The target was a Rap1a/Tai family immunity protein from the Burkholderia cepacia complex.

Target sequence: MKRLLVSAMTATVCAQALAADGNELYGWLTSADPMTQMRALGYVQGVLDQDHFSGEAEKFLVAKGAPASPMKHVCRPNGQTGQQIVDIVRRELEQHPEDRTEPGAQIVWSAFVTAFPCRS

Starting nanobody, numbered sequentially along the chain: QVQLVESGGGLVQAGGSLRLSCAASGYTQSIFAMGWYRQAPGKERELVAGIERIRGPKYYADSVKGRFTISRDNAKNTVYLQMNSLKPEDTAVYYCAAQLGPFVYTIYWGQGTQVTVSS

The predicted pose of the binder on its target:
């Protein structure tokens, strides 16, 4: 009368928290799942919102004598749809697959600062 | 942390050329853009040229357009400023700078390199 106790080994996986890169962003943008598509839109809009706040802060600091940053900010026209915003990023990732290992935030920012720079 | 090391400054005659280099080390994946600034005695530091990490040059000051070219060697994390047709008005300390991310207004500075253009 002996019961063999099989000890389940629980592997604790310590997942490293990584910022999304272009490969992950591209996977979201090309997914058939609507919730994953909404994740992509939220990500892209978050980057654009933060650039807006950073640009407003820079205007204030420059007015007080700080040097301007080396890059322009994004100045989007009114009325862009969520689909148009996503399409701009998807096009960037399709045209430049060599950049997909870059941080997603850099890719989004680079695509939009190129398409819609402030101070033309 | 990011460290920036400038080189290539010096004395040159008007009409001459210089090439400045800026090597970046440390956590360079956080750098979204780099630029060259200059500061002449008694003047504020001004942006001369800017380059973004992925798509290349995005800014030149009007006073240097057509004479200066900013470029990047991605494999070496090095940014260059090719300065041609130099004028005495270009005399300044030139600083390399790095901008970390689009979200935070943070500029890291190099030590500066003197450029002197004699007439």
């Amino acid at each position: 009368m002996k019961r063999l106790l099989v000890s389940a080994m629980t592997a604790t996986v310590c997942a490293q928290a990584l910022a999304a890169d272009g490969n992950e962003l591209y996977g979201w943008l090309t997914s058939a799942d609507p919730m994953t598509q909404m994740r992509a839109l939220g990500y892209v809009q978050g980057v654009l919102d933060q650039d807006h706040f950073s640009g407003e802060a820079e205007k204030f600091l420059v007015a007080k004598g700080a040097p301007a940053s080396p890059m322009k900010h994004v100045c989007r026209p009114n009325g862009q749809t969520g689909q148009q915003i996503v399409d701009i990023v998807r096009r960037e990732l399709e045209q430049h697959p060599e950049d997909r290992t870059e941080p997603g935030a850099q890719i989004v920012w680079s695509a939009f600062v190129t398409a819609f720079p402030c101070r033309s | 942390q990011v460290q920036l090391v400038e080189s290539g400054g010096g004395l040159v005659q008007a009409g001459g050329s210089l090439r400045l280099s800026c090597a970046a080390s440390g956590y360079t994946q956080s750098i979204f853009a780099m630029g060259w600034y200059r500061q002449a005695p008694g003047k504020e530091r001004e942006l001369v040229a800017g380059i973004e990490r992925i798509r290349g040059p995005k800014y030149y000051a009007d006073s240097v357009k057509g004479r200066f070219t900013i470029s990047r060697d991605n494999a070496k994390n090095t940014v260059y400023l090719q300065m041609n047709s130099l004028k005495p008005e270009d005399t300044a300390v030139y600083y390399c700078a790095a901008q970390l991310g689009p979200f935070v207004y943070t500029i890291y500075w190099g030590q500066g390199t003197q450029v002197t253009v004699s007439s």

All structures and binding outcomes here were computed, and none came from an assay.

## Round 1: Glu52 to Thr

The binder's Glu52, in CDR2, lay against the target's Met71 and Trp109 and hydrogen-bonded to Gln106 and Ser110. With Thr there, the binder was predicted to grip more tightly than the starting design, and the substitution was kept.

Thr retained only the contact with the target's Trp109, but the binder's Ile54 reached that ring too, and its Arg53 took over bonding to Gln106. A smaller residue may have let the loop settle closer.

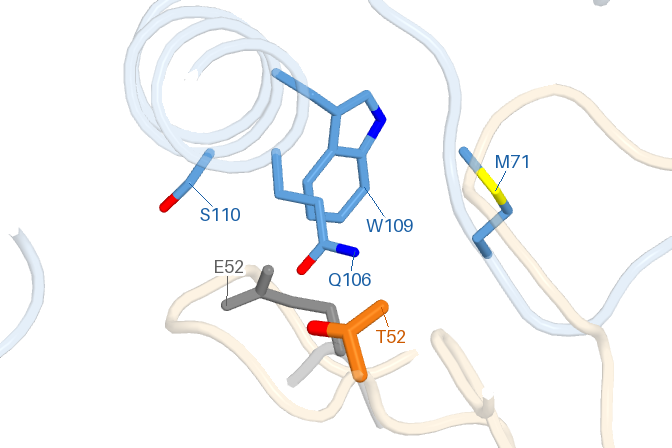
Glu52 to Thr, with the old side chain gray, the new one orange, and the target's Met71, Gln106, Trp109 and Ser110 blue. Each close-up shows one of several predicted models, with close polar atoms joined by dashes; the text counts only contacts that most of the models share.

## Round 2: Arg55 to Tyr

Arg55, also in CDR2, formed salt bridges with the target's Glu92, Glu98 and Asp99 and hydrogen-bonded to His96. According to the model, Tyr decreased binding sharply from the best design so far.

Tyr still leaned on His96 and made backbone hydrogen bonds to Asp99 and Ser110, but the salt bridges vanished. This acidic patch probably needed a positive charge.

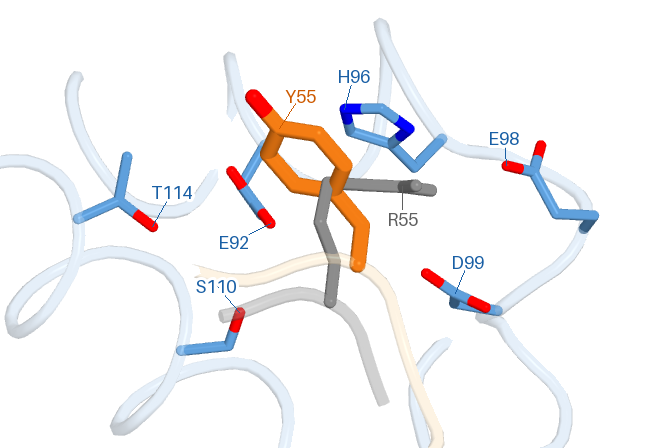
Arg55 to Tyr, near the target's Glu92, His96, Glu98 and Asp99.

## Round 3: Pro57 to Ile

Further along CDR2, Pro57 rested on the target's Lys72 and Val113. Ile in its place favored predicted binding, and this became the best design so far.

Ile met Met71 and Ser110 instead, and the binder's Thr52 and Tyr59 also gained contact with Met71. The branched hydrocarbon seemed to help the loop close around the greasy methionine.

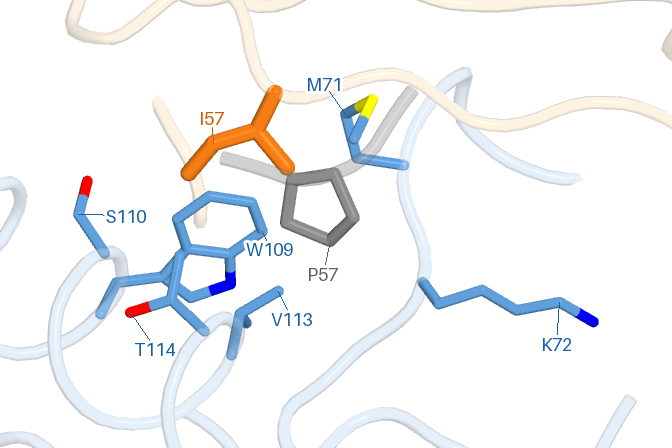
Pro57 to Ile, near the target's Met71, Lys72, Ser110 and Val113.

## Round 4: Phe32 to Leu

In CDR1, Phe32 touched the target's Met71, Gln106 and Trp109. Once it became Leu, the expected grip was looser than that of the best design so far.

Leu held on to Gln106 and Trp109 but lost Met71. It was still hydrophobic, yet apparently too small to span the same surface as the ring.

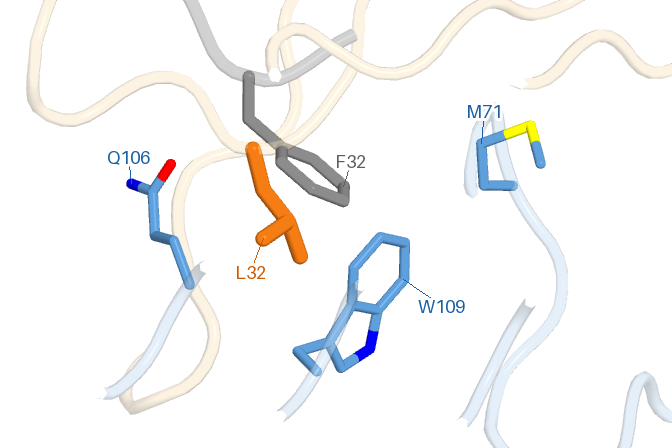
Phe32 to Leu, beside the target's Met71, Gln106 and Trp109.

## Round 5: Arg55 to Tyr, alongside Ile57

With Ile57 in place, Arg55 paired with the target's Glu92 and both touched and hydrogen-bonded to His96. The model indicated that Tyr greatly decreased binding.

The ring lay against Glu92, His96, Asp99 and Ser110, but the salt bridge and the bond to His96 were gone. Broad contact seemed a poor substitute for complementary charge.

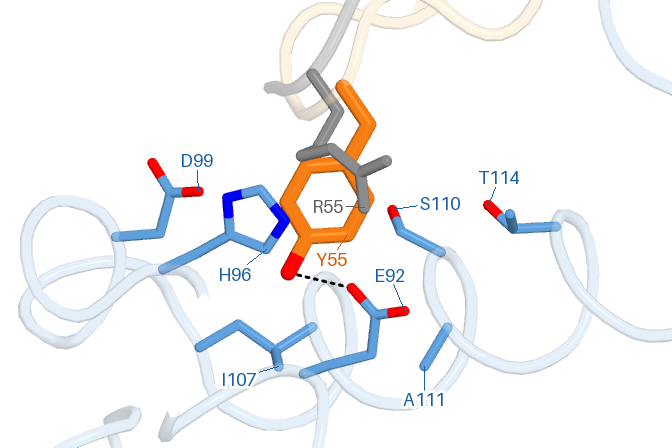
Arg55 to Tyr, among the target's Glu92, His96, Asp99 and Ser110.

## Round 6: Pro102 to Gly

The binder's Pro102, in CDR3, sat against the target's Gln106 and Trp109. Substituting Gly disfavored predicted binding.

Gly made backbone hydrogen bonds to the target's Gln50 and Ser54, but proline's contacts disappeared, and the binder's Ile57 and Tyr59 lost Met71. Giving up a rigid, nonpolar ring likely cost both packing and loop stiffness.

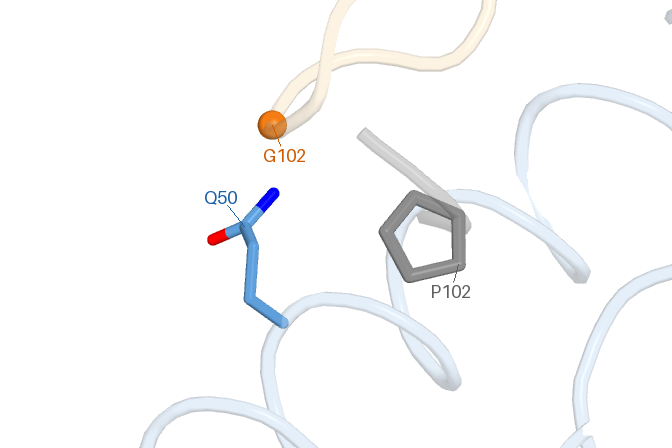
Pro102 to Gly, with the old binder laid onto the new pose and the target's Gln50 shown.

## Round 7: Phe32 to Asn

Here Asn replaced the Phe32 ring that bridged the target's Met71, Gln106 and Trp109. The resulting binder was expected to hold on more loosely than the best design so far.

Asn only grazed Gln106 and Trp109 and missed Met71. Together with Leu, it suggested that this spot needed a large nonpolar face.

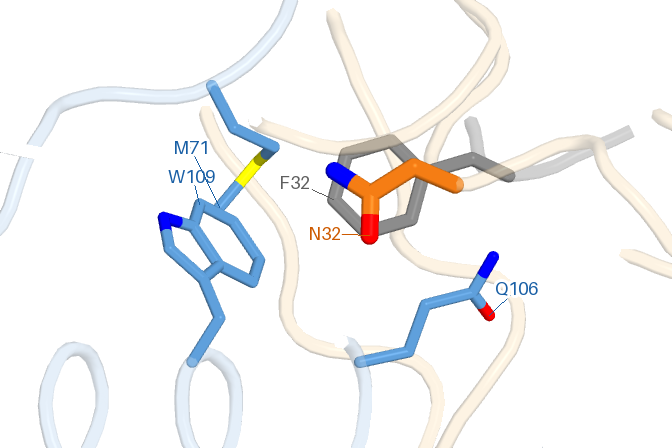
Phe32 to Asn, beside the target's Met71, Gln106 and Trp109.

## Round 8: Thr52 to Glu

Thr52, now touching the target's Met71 and Trp109, was changed back to Glu. According to the model, binding was essentially unaffected, and Thr stayed.

Glu kept both contacts and hydrogen-bonded to Gln106, while the binder's Ala33 gained Met71 and its Tyr59 lost it. Thr's earlier advantage apparently depended on its surroundings, which now included Ile57.

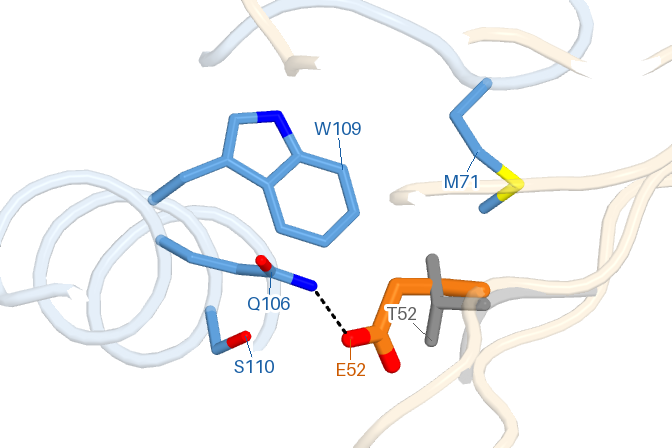
Thr52 to Glu, near the target's Met71, Gln106, Trp109 and Ser110.

## Round 9: Gln99 to Asn

The binder's Gln99, in CDR3, rested against the target's Pro70. Shortening it to Asn disfavored binding in the prediction.

Asn still touched Pro70, though the binder's Pro102 slipped off Gln106. The loop may have shifted, but the contacts offered no clear explanation.

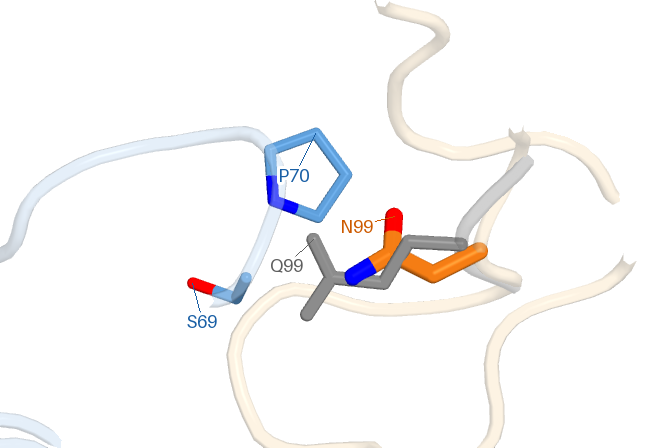
Gln99 to Asn, next to the target's Ser69 and Pro70.

## Round 10: Gln99 to Thr

The same Gln99, lying against the target's Pro70, was next changed to Thr. The predicted grip was looser than that of the best design so far.

Thr also reached Pro70, but the binder's Tyr105 lost the target's Glu58, and its Tyr59 lost Met71. Any cost of the shorter side chain seemed indirect.

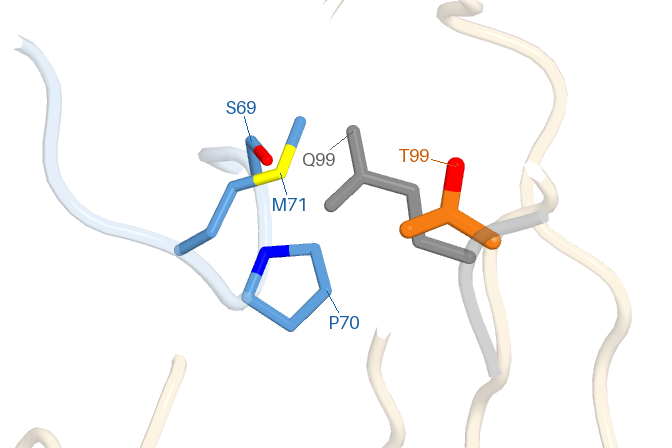
Gln99 to Thr, next to the target's Ser69, Pro70 and Met71.

## Round 11: Gly50 to Gln

The binder's Gly50, at the start of CDR2, just brushed the target's Pro70 and Met71. In the model, Gln decreased binding by a large margin.

Gln made no better contact, and the binder's Thr52, Ile57 and Tyr59 all lost Met71. The absence of a side chain had probably left the room that the methionine needed.

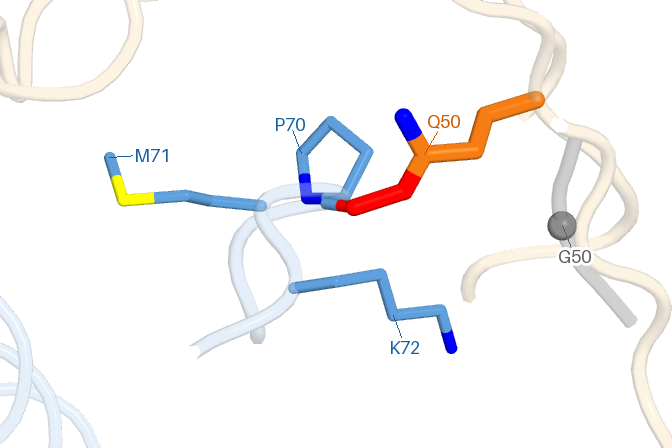
Gly50 to Gln, facing the target's Pro70, Met71 and Lys72.

## Round 12: Tyr59 to Leu

Tyr59, in CDR2, lay along the target's Met71 and Lys72. Leu had a roughly neutral influence on predicted binding and was not adopted.

It touched the same residues, and nothing else shifted. Nonpolar contact appeared sufficient here, without the ring or its hydroxyl.

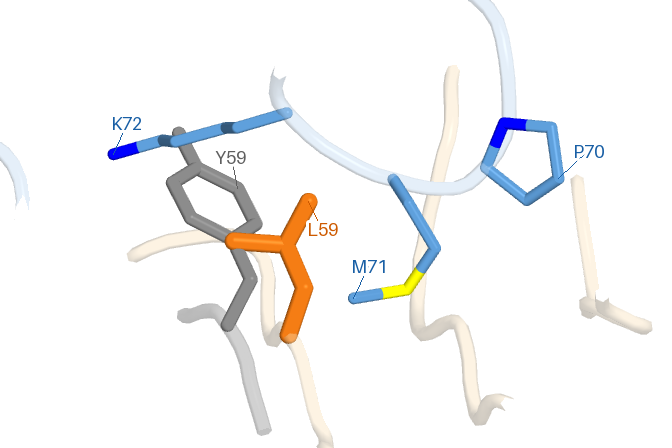
Tyr59 to Leu, alongside the target's Pro70, Met71 and Lys72.

## Round 13: Thr52 to Ala

Thr52 sat against the target's Met71 and Trp109. Once it was trimmed to Ala, the binder was predicted to grip more tightly than the best design so far, and the substitution was carried forward.

Ala kept both contacts, while the binder's Ala33 reached Met71 and its Ile54 traded Gln106 for the target's Ile107 and Trp109. A methyl group seemed enough here, perhaps letting its neighbors move in. Size alone could not explain everything, since Glu had matched Thr in round 8.

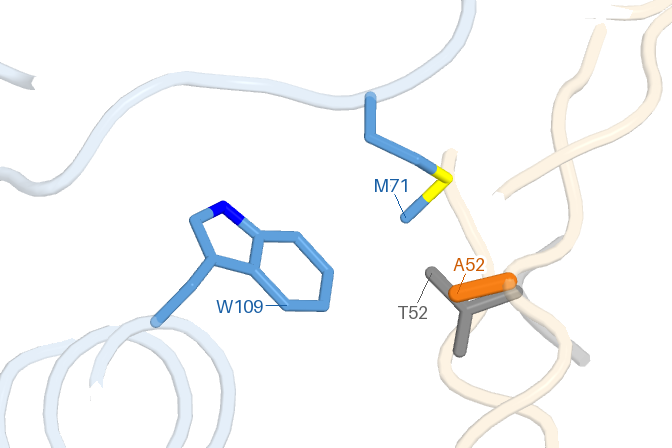
Thr52 to Ala, against the target's Met71 and Trp109.

## Round 14: Gln99 to Asn, alongside Ala52

The binder's Gln99 still touched the target's Pro70 when Asn was tried again. According to the model, binding was about unchanged, and Gln stayed.

Asn kept Pro70, and the binder's Tyr59 replaced its Ala33 against Met71. The penalty seen in round 9 apparently depended on the rest of the design.

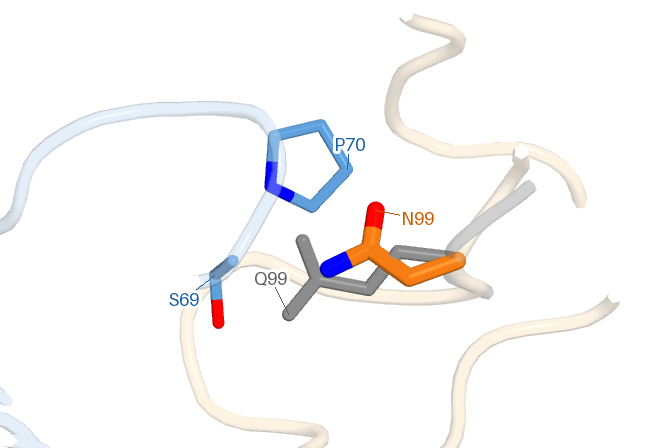
Gln99 to Asn, by the target's Ser69 and Pro70.

## Round 15: Lys58 to Ile

The binder's Lys58, in CDR2, made only glancing contact with the target's Met71. Ile was about neutral for predicted binding and was not kept.

It found no lasting partner on the target. The position probably faced away from the interface, where added hydrophobicity had little to offer.

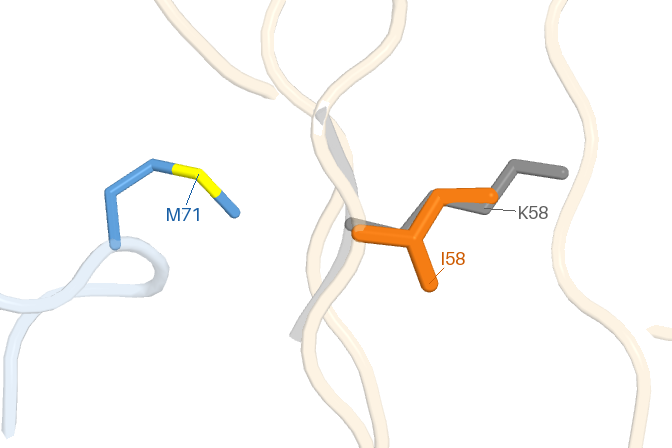
Lys58 to Ile, with the target's Met71.

## Round 16: Arg55 to Ile

Arg55 still held its salt bridge to the target's Glu92 and its hydrogen bond to His96. With Ile there, the expected grip was far looser than that of the best design so far.

Ile merely skimmed the target's Asp99, and the binder's Ile57 lost Met71 and Thr114. Like Tyr, it had no charge to offer the acidic patch, and it also lacked arginine's reach.

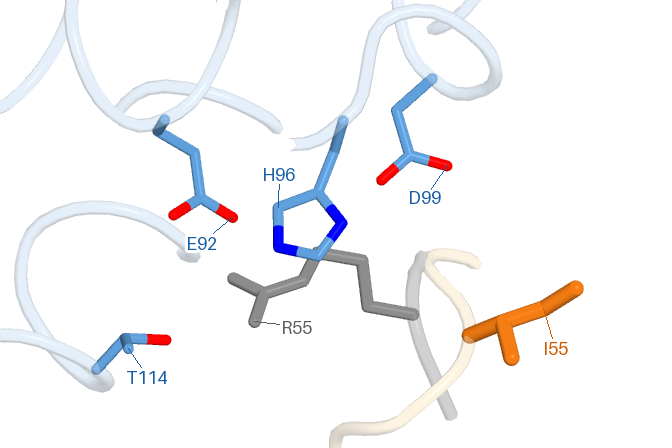
Arg55 to Ile, near the target's Glu92, His96, Asp99 and Thr114.

## The final design

The best design overall came from round 13 and differed from the start by Glu52 to Ala and Pro57 to Ile. Its predicted binding was much stronger than the starting nanobody's, and its interface was modelled with confidence.

Final sequence: QVQLVESGGGLVQAGGSLRLSCAASGYTQSIFAMGWYRQAPGKERELVAGIARIRGIKYYADSVKGRFTISRDNAKNTVYLQMNSLKPEDTAVYYCAAQLGPFVYTIYWGQGTQVTVSS

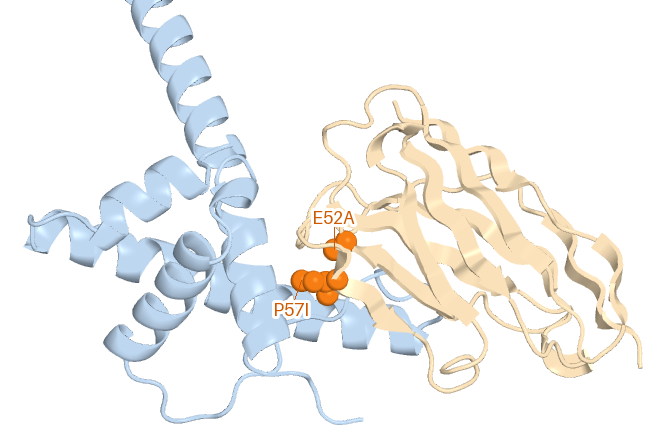
The final complex, with the target pale blue, the binder pale orange and the side chains that differ from the start as orange spheres.

## What this target wants

The predictions favored a close, nonpolar fit around the target's Met71 and Trp109. On the binder, that meant an aromatic Phe32, a small Ala52, a branched Ile57 and free space at Gly50. Beside this core, they strongly favored the long, positive Arg55 reaching the target's Glu92 and His96. The binder's Arg53 paired with the target's Glu102, and its Ile54 lay against Ile107 and Trp109, though neither binder position was varied.

In CDR3, the predictions preferred Pro102 to Gly, and neither shorter residue improved on Gln99. In CDR2, position 58 tolerated Ile and position 59 tolerated Leu. The changes most disfavored were putting an uncharged residue at 55 and crowding position 50, followed by shrinking Phe32 or removing the proline from CDR3.